The starting design was a nanobody that sat against the Bacteroidota ribosomal silencing factor RsfS mainly through its CDR3 loop, with support from CDR2 and the framework. All structures and binding outcomes described here came from prediction, not experiment.

Target sequence: MIKNRNFENQLIVDAVVDSMKSKKAKNIVVMDFGRMRQMVCDYFVICQAANTPQAEAIADSIIYNLRHTPGLHPIGIEGRQNAEWILLDYGSVVVHVFQEKARQFYRIEDLWADAEFTHVAETD

Starting nanobody: EVQLVESGGGLVQPGGSLRLSCAASGRTISNYAMAWFRQAPGQEREFVAGISWNGDETLYADSVRGRFTNSRDNSKNTLYLQMNSLRAEDTAVYYCAAGDRRSIFRGPQPNAYDYWGQGTLVTVSS

Computed backbone of the complex, before any changes:
Amino acid sequence: MIKNRNFENQLIVDAVVDSMKSKKAKNIVVMDFGRMRQMVCDYFVICQAANTPQAEAIADSIIYNLRHTPGLHPIGIEGRQNAEWILLDYGSVVVHVFQEKARQFYRIEDLWADAEFTHVAETD
Amino acid sequence: EVQLVESGGGLVQPGGSLRLSCAASGRTISNYAMAWFRQAPGQEREFVAGISWNGDETLYADSVRGRFTNSRDNSKNTLYLQMNSLRAEDTAVYYCAAGDRRSIFRGPQPNAYDYWGQGTLVTVSS
């Protein structure tokens, strides 16, 4: 059986990545779970913010942009109060905005090592 | 409501093995992500291992990868942690935790889980 990658998922991932770049997020990584059985989501999109204001700005930009195009709201938001690790849950795509200490401490990429990783090139 | 009870802790020499069990009651665990955490005196609770609702995905902290195996038996409503090659630094109270399927996305965070056991003590000492 050929597993078709959802065109809509790729649009969501691209919009998230563009929002992250627009707010100067660092170390953007896309994790594709398509080879893994029966995950409840298809992608993580992970980035790093230098501080709390930037982490909030990145998360706010993602929420704003996805609400307008393609018209999505997160089904869950976690971690906004201290912004050390903000999670935006869009169902098939889960967004992680980390500050450096939290990213190094939790190392969630290592926990999900079987995913297919794409490291997004920084344009600036 | 889910109640979780850990068992199998005890005193063991370095290099030894123990198998922990987490028996669930009240509801089947077949719809829950499950995890093991541990806490040594004076330290914060530390993630040890996670497992998805259907068992297809298992997650391990680097400190235990290759030595510990997390598994579940949904027909017995029980979660297991096989601990091999135990070291002194593995000494801690071990806790079983359960959360909804999506809790696995924040698996290392204790606040991702709604239900907790009371813990079982593992002491690794010569």

Residues are numbered sequentially along each chain, not by an antibody scheme. The binder's CDR3 lay across the target's strands, reaching from the loop around Val40 to the helix bearing Tyr106. CDR2 met the target near Met39, Leu111 and Trp112. Each variant was made from, and compared with, the best design so far, called the working design.

## Variant 1: Asn54→Glu and Arg102→Pro

The binder's Asn54, in CDR2, grazed target Gln38. Its Arg102, in CDR3, formed a salt bridge with target Asp89 and hydrogen-bonded to the backbone of Val40 and Gly91. The predicted outcome of mutating both was a steep decline in binding.

No reliable pose emerged, and the starting design stayed. Proline can supply neither arginine's charge nor its hydrogen bonds, a plausible cause, though the two mutations were not separated.

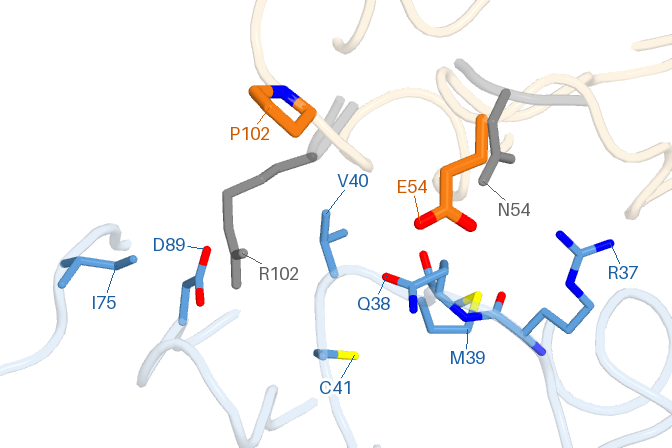
Arg102→Pro and Asn54→Glu laid onto the earlier pose near target Gln38, Val40 and Asp89, with old side chains gray, new ones orange and target residues blue. Only one of the repeated predictions is pictured each time, with dashes for its possible hydrogen bonds; the text goes by what most predictions agree on, which may be fewer bonds.

## Variant 2: Glu57→Val

Glu57, in the binder's CDR2, rested against target Met36 and Met39. In the prediction, changing it to valine seemed to help greatly.

Val57 touched Met39 and Trp112, while the binder's Phe105 also reached Trp112 and its Arg102 settled against Gly91. A small hydrophobic side chain probably suited these nonpolar neighbors better than a carboxylate, which is costly to shield from water. This became the working design.

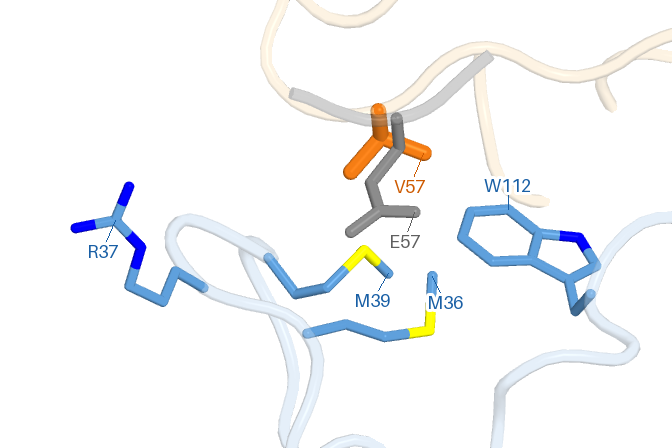
Glu57→Val beside target Met36, Met39 and Trp112.

## Variant 3: Ile104→Val and Arg106→Asn

In CDR3, Ile104 leaned on target Trp112, while Arg106 lay along Trp85 and Leu87 and formed a salt bridge with Glu78. Relative to the working design, the pair made a much poorer predicted binder.

The variant had no dependable pose and was dropped. Both side chains became shorter and a positive charge vanished, so either mutation could have been responsible.

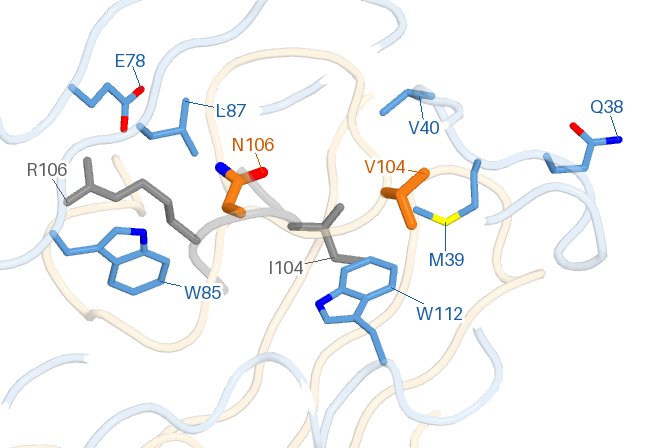
Arg106→Asn and Ile104→Val laid onto the earlier pose, with target Glu78, Trp85, Leu87 and Trp112.

## Variant 4: Asp56→Thr

The binder's Asp56, in CDR2, contacted Gln38 in a target loop. With threonine there, the binder was expected to rank below the working design.

Thr56 still met Gln38, although Arg102 no longer rested on target Gly91. These small differences did not clearly explain the result, and Asp56 stayed.

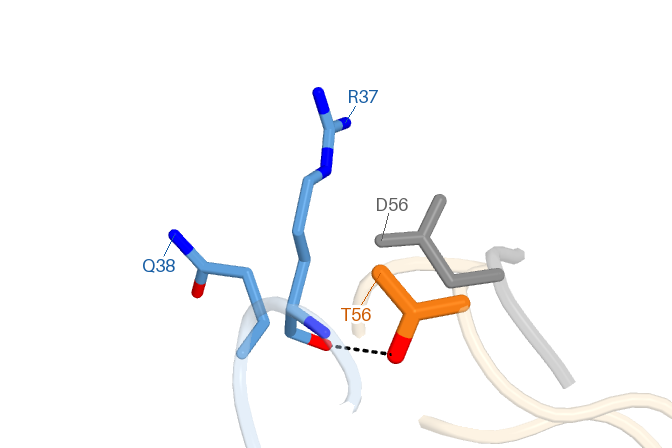
Asp56→Thr next to target Arg37 and Gln38.

## Variant 5: Gln109→Ile

Gln109, in CDR3, lay against the target's aromatic Trp85 and Tyr106. The computed binding outcome for isoleucine, against the working design, was a wash.

Ile109 kept both partners, while the framework's Phe47 lost touch with target Leu111. Glutamine's amide appeared dispensable, but this replacement offered no advantage and was not kept.

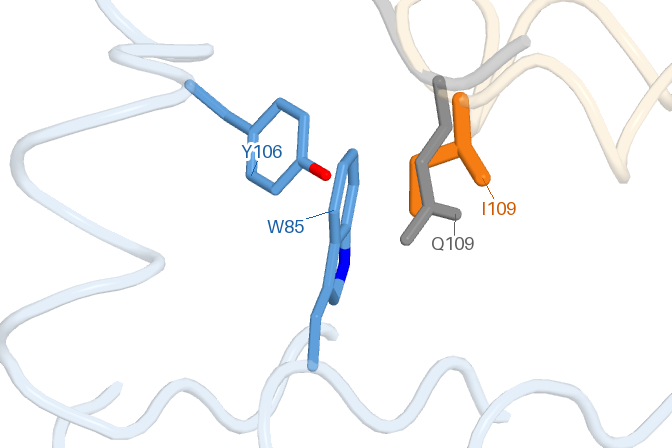
Gln109→Ile beside target Trp85 and Tyr106.

## Variant 6: Gln109→Arg

The same glutamine, against target Trp85 and Tyr106, was changed to arginine. This rendered the binder far less potent in the prediction.

No convincing pose was found, and the mutation was discarded. Arginine can stack on aromatic rings, but here its length and charge may have been hard to accommodate.

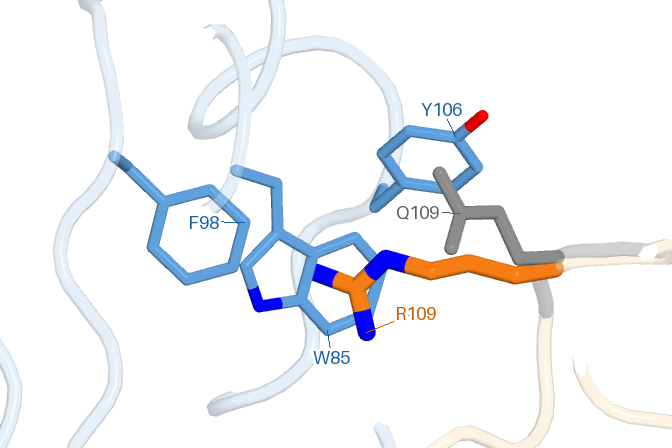
Gln109→Arg laid onto the earlier pose near target Trp85, Phe98 and Tyr106.

## Variant 7: Asp56→Tyr and Arg102→Ala

The binder's Asp56 touched target Gln38, and its Arg102 engaged Asp89 and the backbone of Val40 and Gly91. With both replaced, the modelled outcome was a sharp decline in binding.

The complex could not be placed with confidence, and neither mutation was kept. Losing arginine's polar contacts was a likely cause, but the bulky tyrosine could also have interfered.

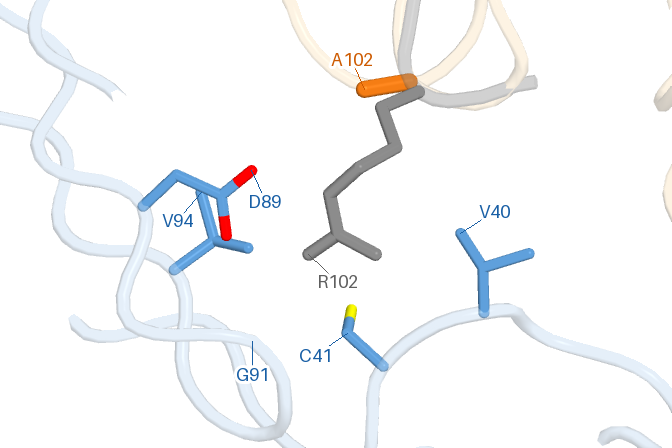
Arg102→Ala laid onto the earlier pose near target Val40, Asp89 and Gly91.

## Variant 8: Arg102→Ser

Here the binder's Arg102, partner of target Asp89, Val40 and Gly91, was mutated alone. The change seemed to hurt predicted binding badly.

Again there was no trustworthy pose, so arginine stayed. Serine is polar but short and neutral, suggesting that this site needed reach and positive charge. Losing Arg102 could therefore have sufficed to undo variants 1 and 7.

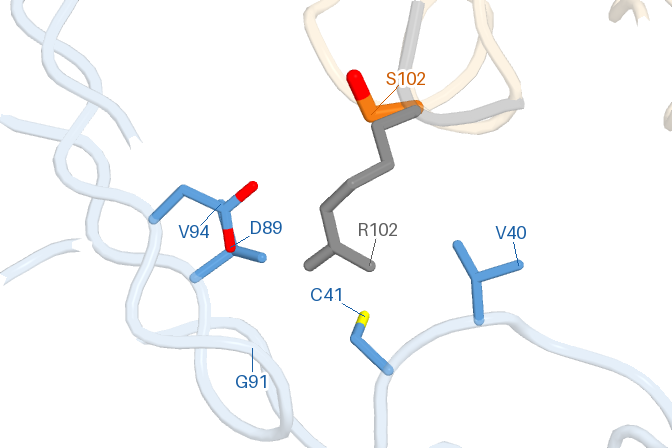
Arg102→Ser laid onto the earlier pose near target Val40, Asp89 and Gly91.

## Variant 9: Phe105→Tyr

Phe105, in CDR3, nestled among target Val40, Cys41, Phe44, Val94 and Trp112. Compared with the working design, tyrosine made a far weaker predicted binder.

The pose shifted. Tyr105 touched Val40, Phe44 and Leu87 and formed a hydrogen bond involving backbone with Trp112, but left Cys41 and Val94. The binder's Val57 also stopped packing against Met39, and its Arg106 against Glu78. The added hydroxyl probably fitted poorly in this hydrophobic pocket, and phenylalanine was retained.

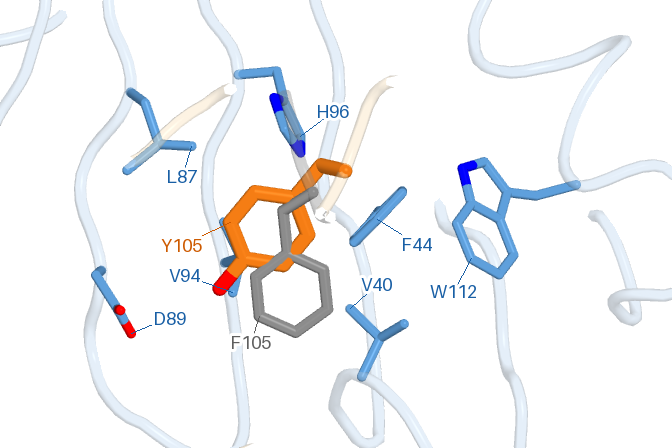
Phe105→Tyr among target Val40, Phe44, Leu87, Val94 and Trp112.

## Variant 10: Ile104→Ala and Pro108→Leu

In CDR3, Ile104 rested on target Trp112 and Pro108 on Tyr106 and Leu111. With both mutations, the binder was predicted to rank far below the working design.

In a shifted pose, Ala104 only brushed Trp112 and Leu108 had no steady partner. The binder's Val57 and Leu59 left Trp112, and its Asp100 approached the similarly charged Glu78. Lost hydrophobic bulk, a looser loop or both may have been responsible. Neither mutation was kept.

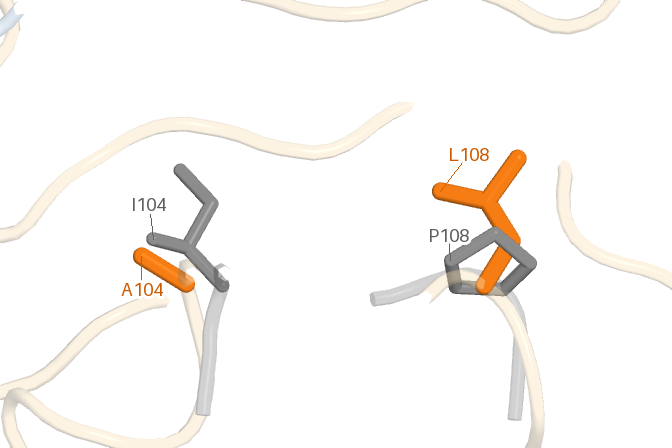
Pro108→Leu and Ile104→Ala, with the old binder laid onto the new pose and no target residue close enough to draw.

## Variant 11: Gln109→Leu

Gln109, still against target Trp85 and Tyr106, was replaced by leucine. Measured against the working design's prediction, the computed outcome was a gain.

Leu109 kept both aromatic partners and the binder's Phe47 lost Leu111, just as with isoleucine. The contacts thus did not explain the difference, though leucine, branching farther from the backbone, may have fitted the rings better. This became the working design.

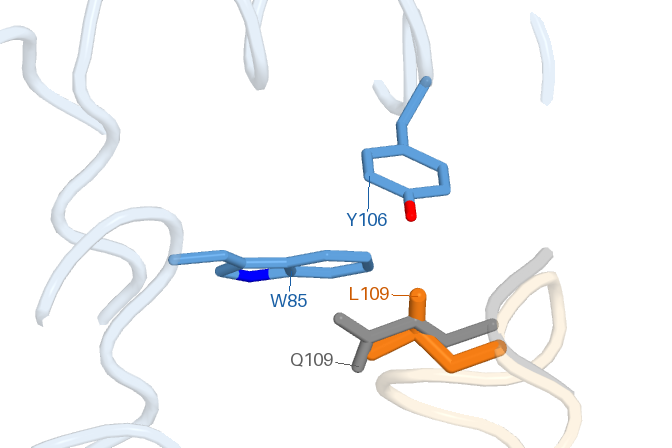
Gln109→Leu beside target Trp85 and Tyr106.

## Variant 12: Asn54→Ala and Asp56→Thr

In this working design, the binder's Asn54 lightly touched target Gln38, and its Asp56 skimmed Arg37 and Gln38. Mutating both rendered it much less potent as a modelled binder.

Ala54 had no consistent contact, Thr56 lay against Gln38, and Phe105 lost target Trp112. The CDR2 changes may have disturbed the neighboring CDR3 packing. The pair was set aside.

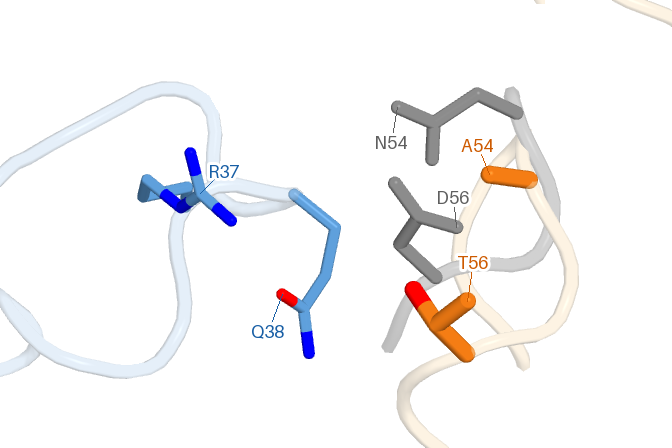
Asp56→Thr and Asn54→Ala near target Arg37 and Gln38.

## Variant 13: Asn54→Ala

The binder's Asn54, at the fringe of target Gln38, was next mutated alone. The predicted outcome was a decline in binding.

Ala54 and Asp56 both settled on Gln38, Val57 reached Met36, and Arg101 met Val40, yet Phe105 again lost Trp112. The new peripheral contacts apparently did not compensate, and asparagine may have helped shape the CDR2 turn. It stayed.

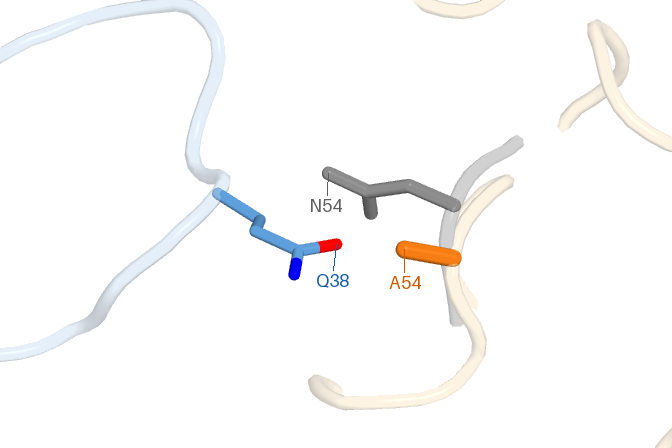
Asn54→Ala next to target Gln38.

## Variant 14: Asp56→Thr and Asn111→Gly

The binder's Asp56 grazed target Arg37 and Gln38, while its Asn111, in CDR3, had no steady target contact. Together, the mutations seemed to help predicted binding.

Thr56 rested on Gln38, and Gly111 made no lasting contact. Glycine may have let CDR3 relax, but it was never tested alone. Threonine had appeared in poorer variants on other backgrounds, so the gain could be assigned only to the pair. Both entered the working design.

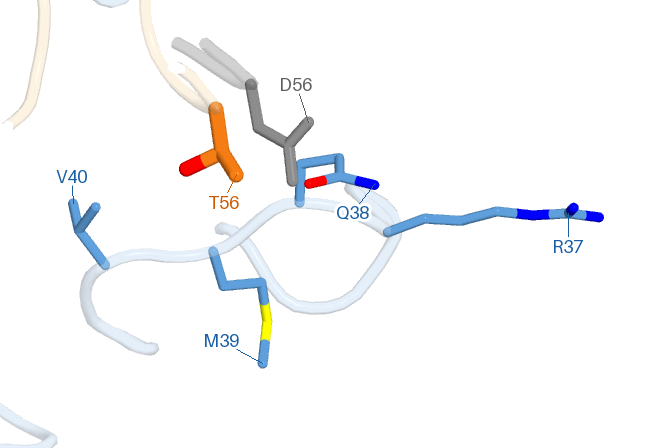
Asp56→Thr near target Arg37, Gln38, Met39 and Val40.

## Variant 15: Ser52→Asn

Ser52, in the binder's CDR2, made only glancing contact with target Val40. Relative to the working design, asparagine made a much poorer predicted binder.

Asn52 brushed Gln38 instead, and Phe105 parted from target Trp112. The larger side chain may have crowded the space between the binder's loops. Serine was kept.

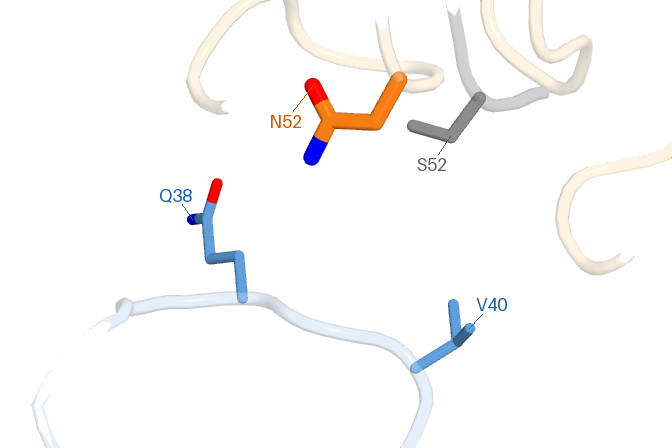
Ser52→Asn near target Gln38 and Val40.

## Variant 16: Phe105→Ile

The binder's Phe105 now touched target Val40, Cys41, Phe44, Leu87, Val94 and Trp112. With isoleucine, the binder was expected to rank far below the working design.

Ile105 retained only Val40, Phe44 and Val94. The binder's Trp53 lost Val40 and its Arg106 lost Trp85, although Asn54 gained a hydrogen bond to Gln38 and Val57 reached Met36. Taken with the tyrosine result, this suggested that the pocket preferred a flat, wholly nonpolar ring. Phenylalanine stayed.

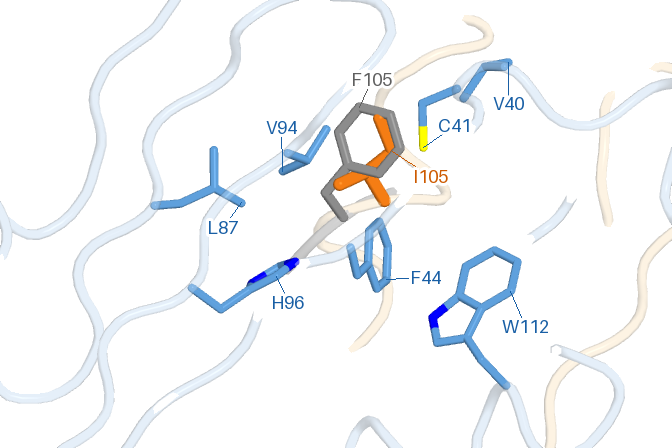
Phe105→Ile among target Val40, Cys41, Phe44, Leu87, Val94 and Trp112.

## Variant 17: Asn54→Ala

In the current working design, the binder's Asn54 skimmed target Met39 and Val40. The computed binding outcome for alanine on this background was a large loss.

Ala54 barely reached Gln38, while the binder's Trp53 lost Val40 and its Pro108 lost Trp85. As before, contacts changed elsewhere, consistent with a structural role for asparagine. The mutation was dropped.

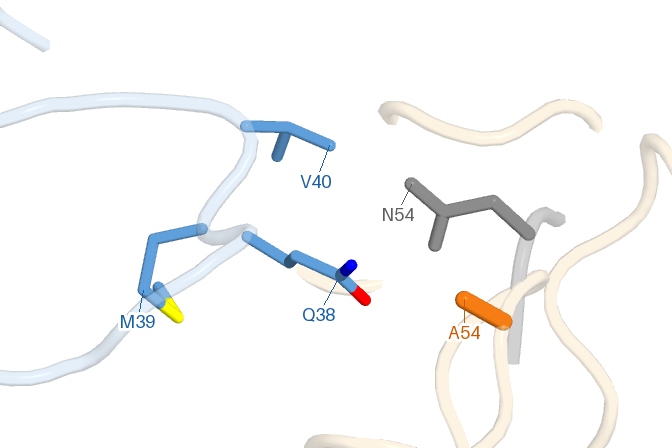
Asn54→Ala near target Gln38, Met39 and Val40.

## Variant 18: Pro108→Glu

The binder's Pro108 sat against target Trp85, Tyr106 and Leu111. Glutamate rendered the binder far less potent in the prediction.

Glu108 found no stable partner, Leu59 lost target Trp112, and Phe105 lost Val94. Since leucine here had also lost contact in variant 10, proline's compact ring and backbone constraint probably mattered, beyond any cost of the charge. Proline was retained.

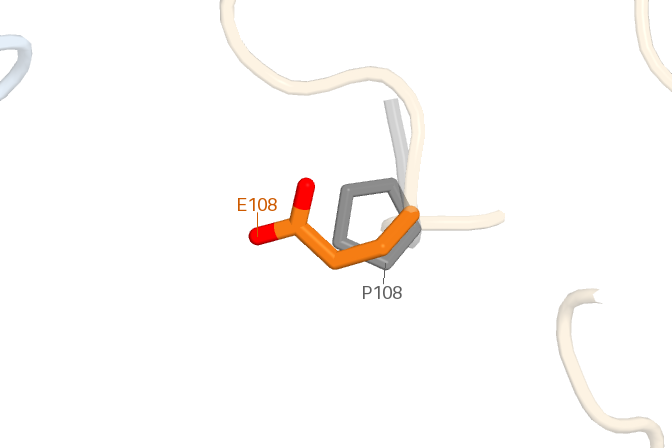
Pro108→Glu, with the old binder laid onto the new pose and no target residue near enough to draw.

## The final design and what the target favors

The best design was variant 14, carrying Asp56→Thr, Glu57→Val, Gln109→Leu and Asn111→Gly. It was predicted to bind far better than the start, with a confidently modelled interface.

Final nanobody: EVQLVESGGGLVQPGGSLRLSCAASGRTISNYAMAWFRQAPGQEREFVAGISWNGTVTLYADSVRGRFTNSRDNSKNTLYLQMNSLRAEDTAVYYCAAGDRRSIFRGPLPGAYDYWGQGTLVTVSS

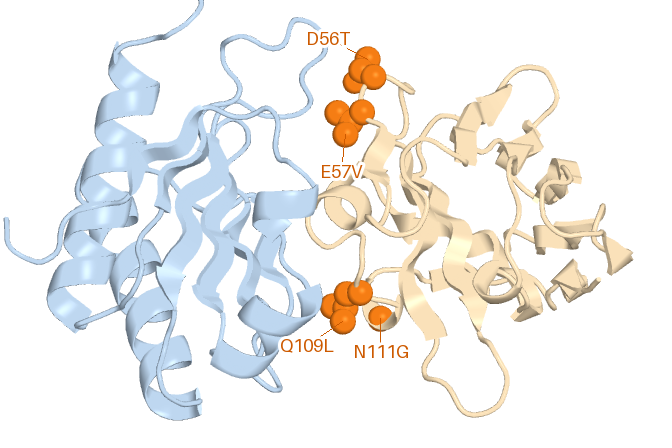
The whole final complex, with the target pale blue, the binder pale orange and side chains that differ from the start as orange spheres.

The predictions favored a hydrophobic center, with the binder's Phe105 in the pocket formed by target Val40, Cys41, Phe44, Leu87, Val94 and Trp112. Around it, nonpolar binder residues covered the target: Trp53 and Val57 on Val40, and Val57, Leu59 and Ile104 on Trp112. The binder's Pro108 met target Trp85, Tyr106 and Leu111, and its Leu109 met Tyr106.

The target's acidic strand residues favored a long, positive side chain. In the final model, the binder's Arg102 formed salt bridges with Glu78 and Asp89. Its Arg106 lay along Glu78, Trp85 and Leu87 and hydrogen-bonded to the Trp85 backbone, though neither it nor Ile104 was mutated alone.

In the binder, the predictions argued against shortening Arg102, swapping Phe105 for a hydroxylated ring or a branched chain, and placing glutamate at 57 or 108 or arginine at 109. They favored Thr56 only as tested with Gly111, and favored keeping Ser52 and Asn54, however lightly those touched the target.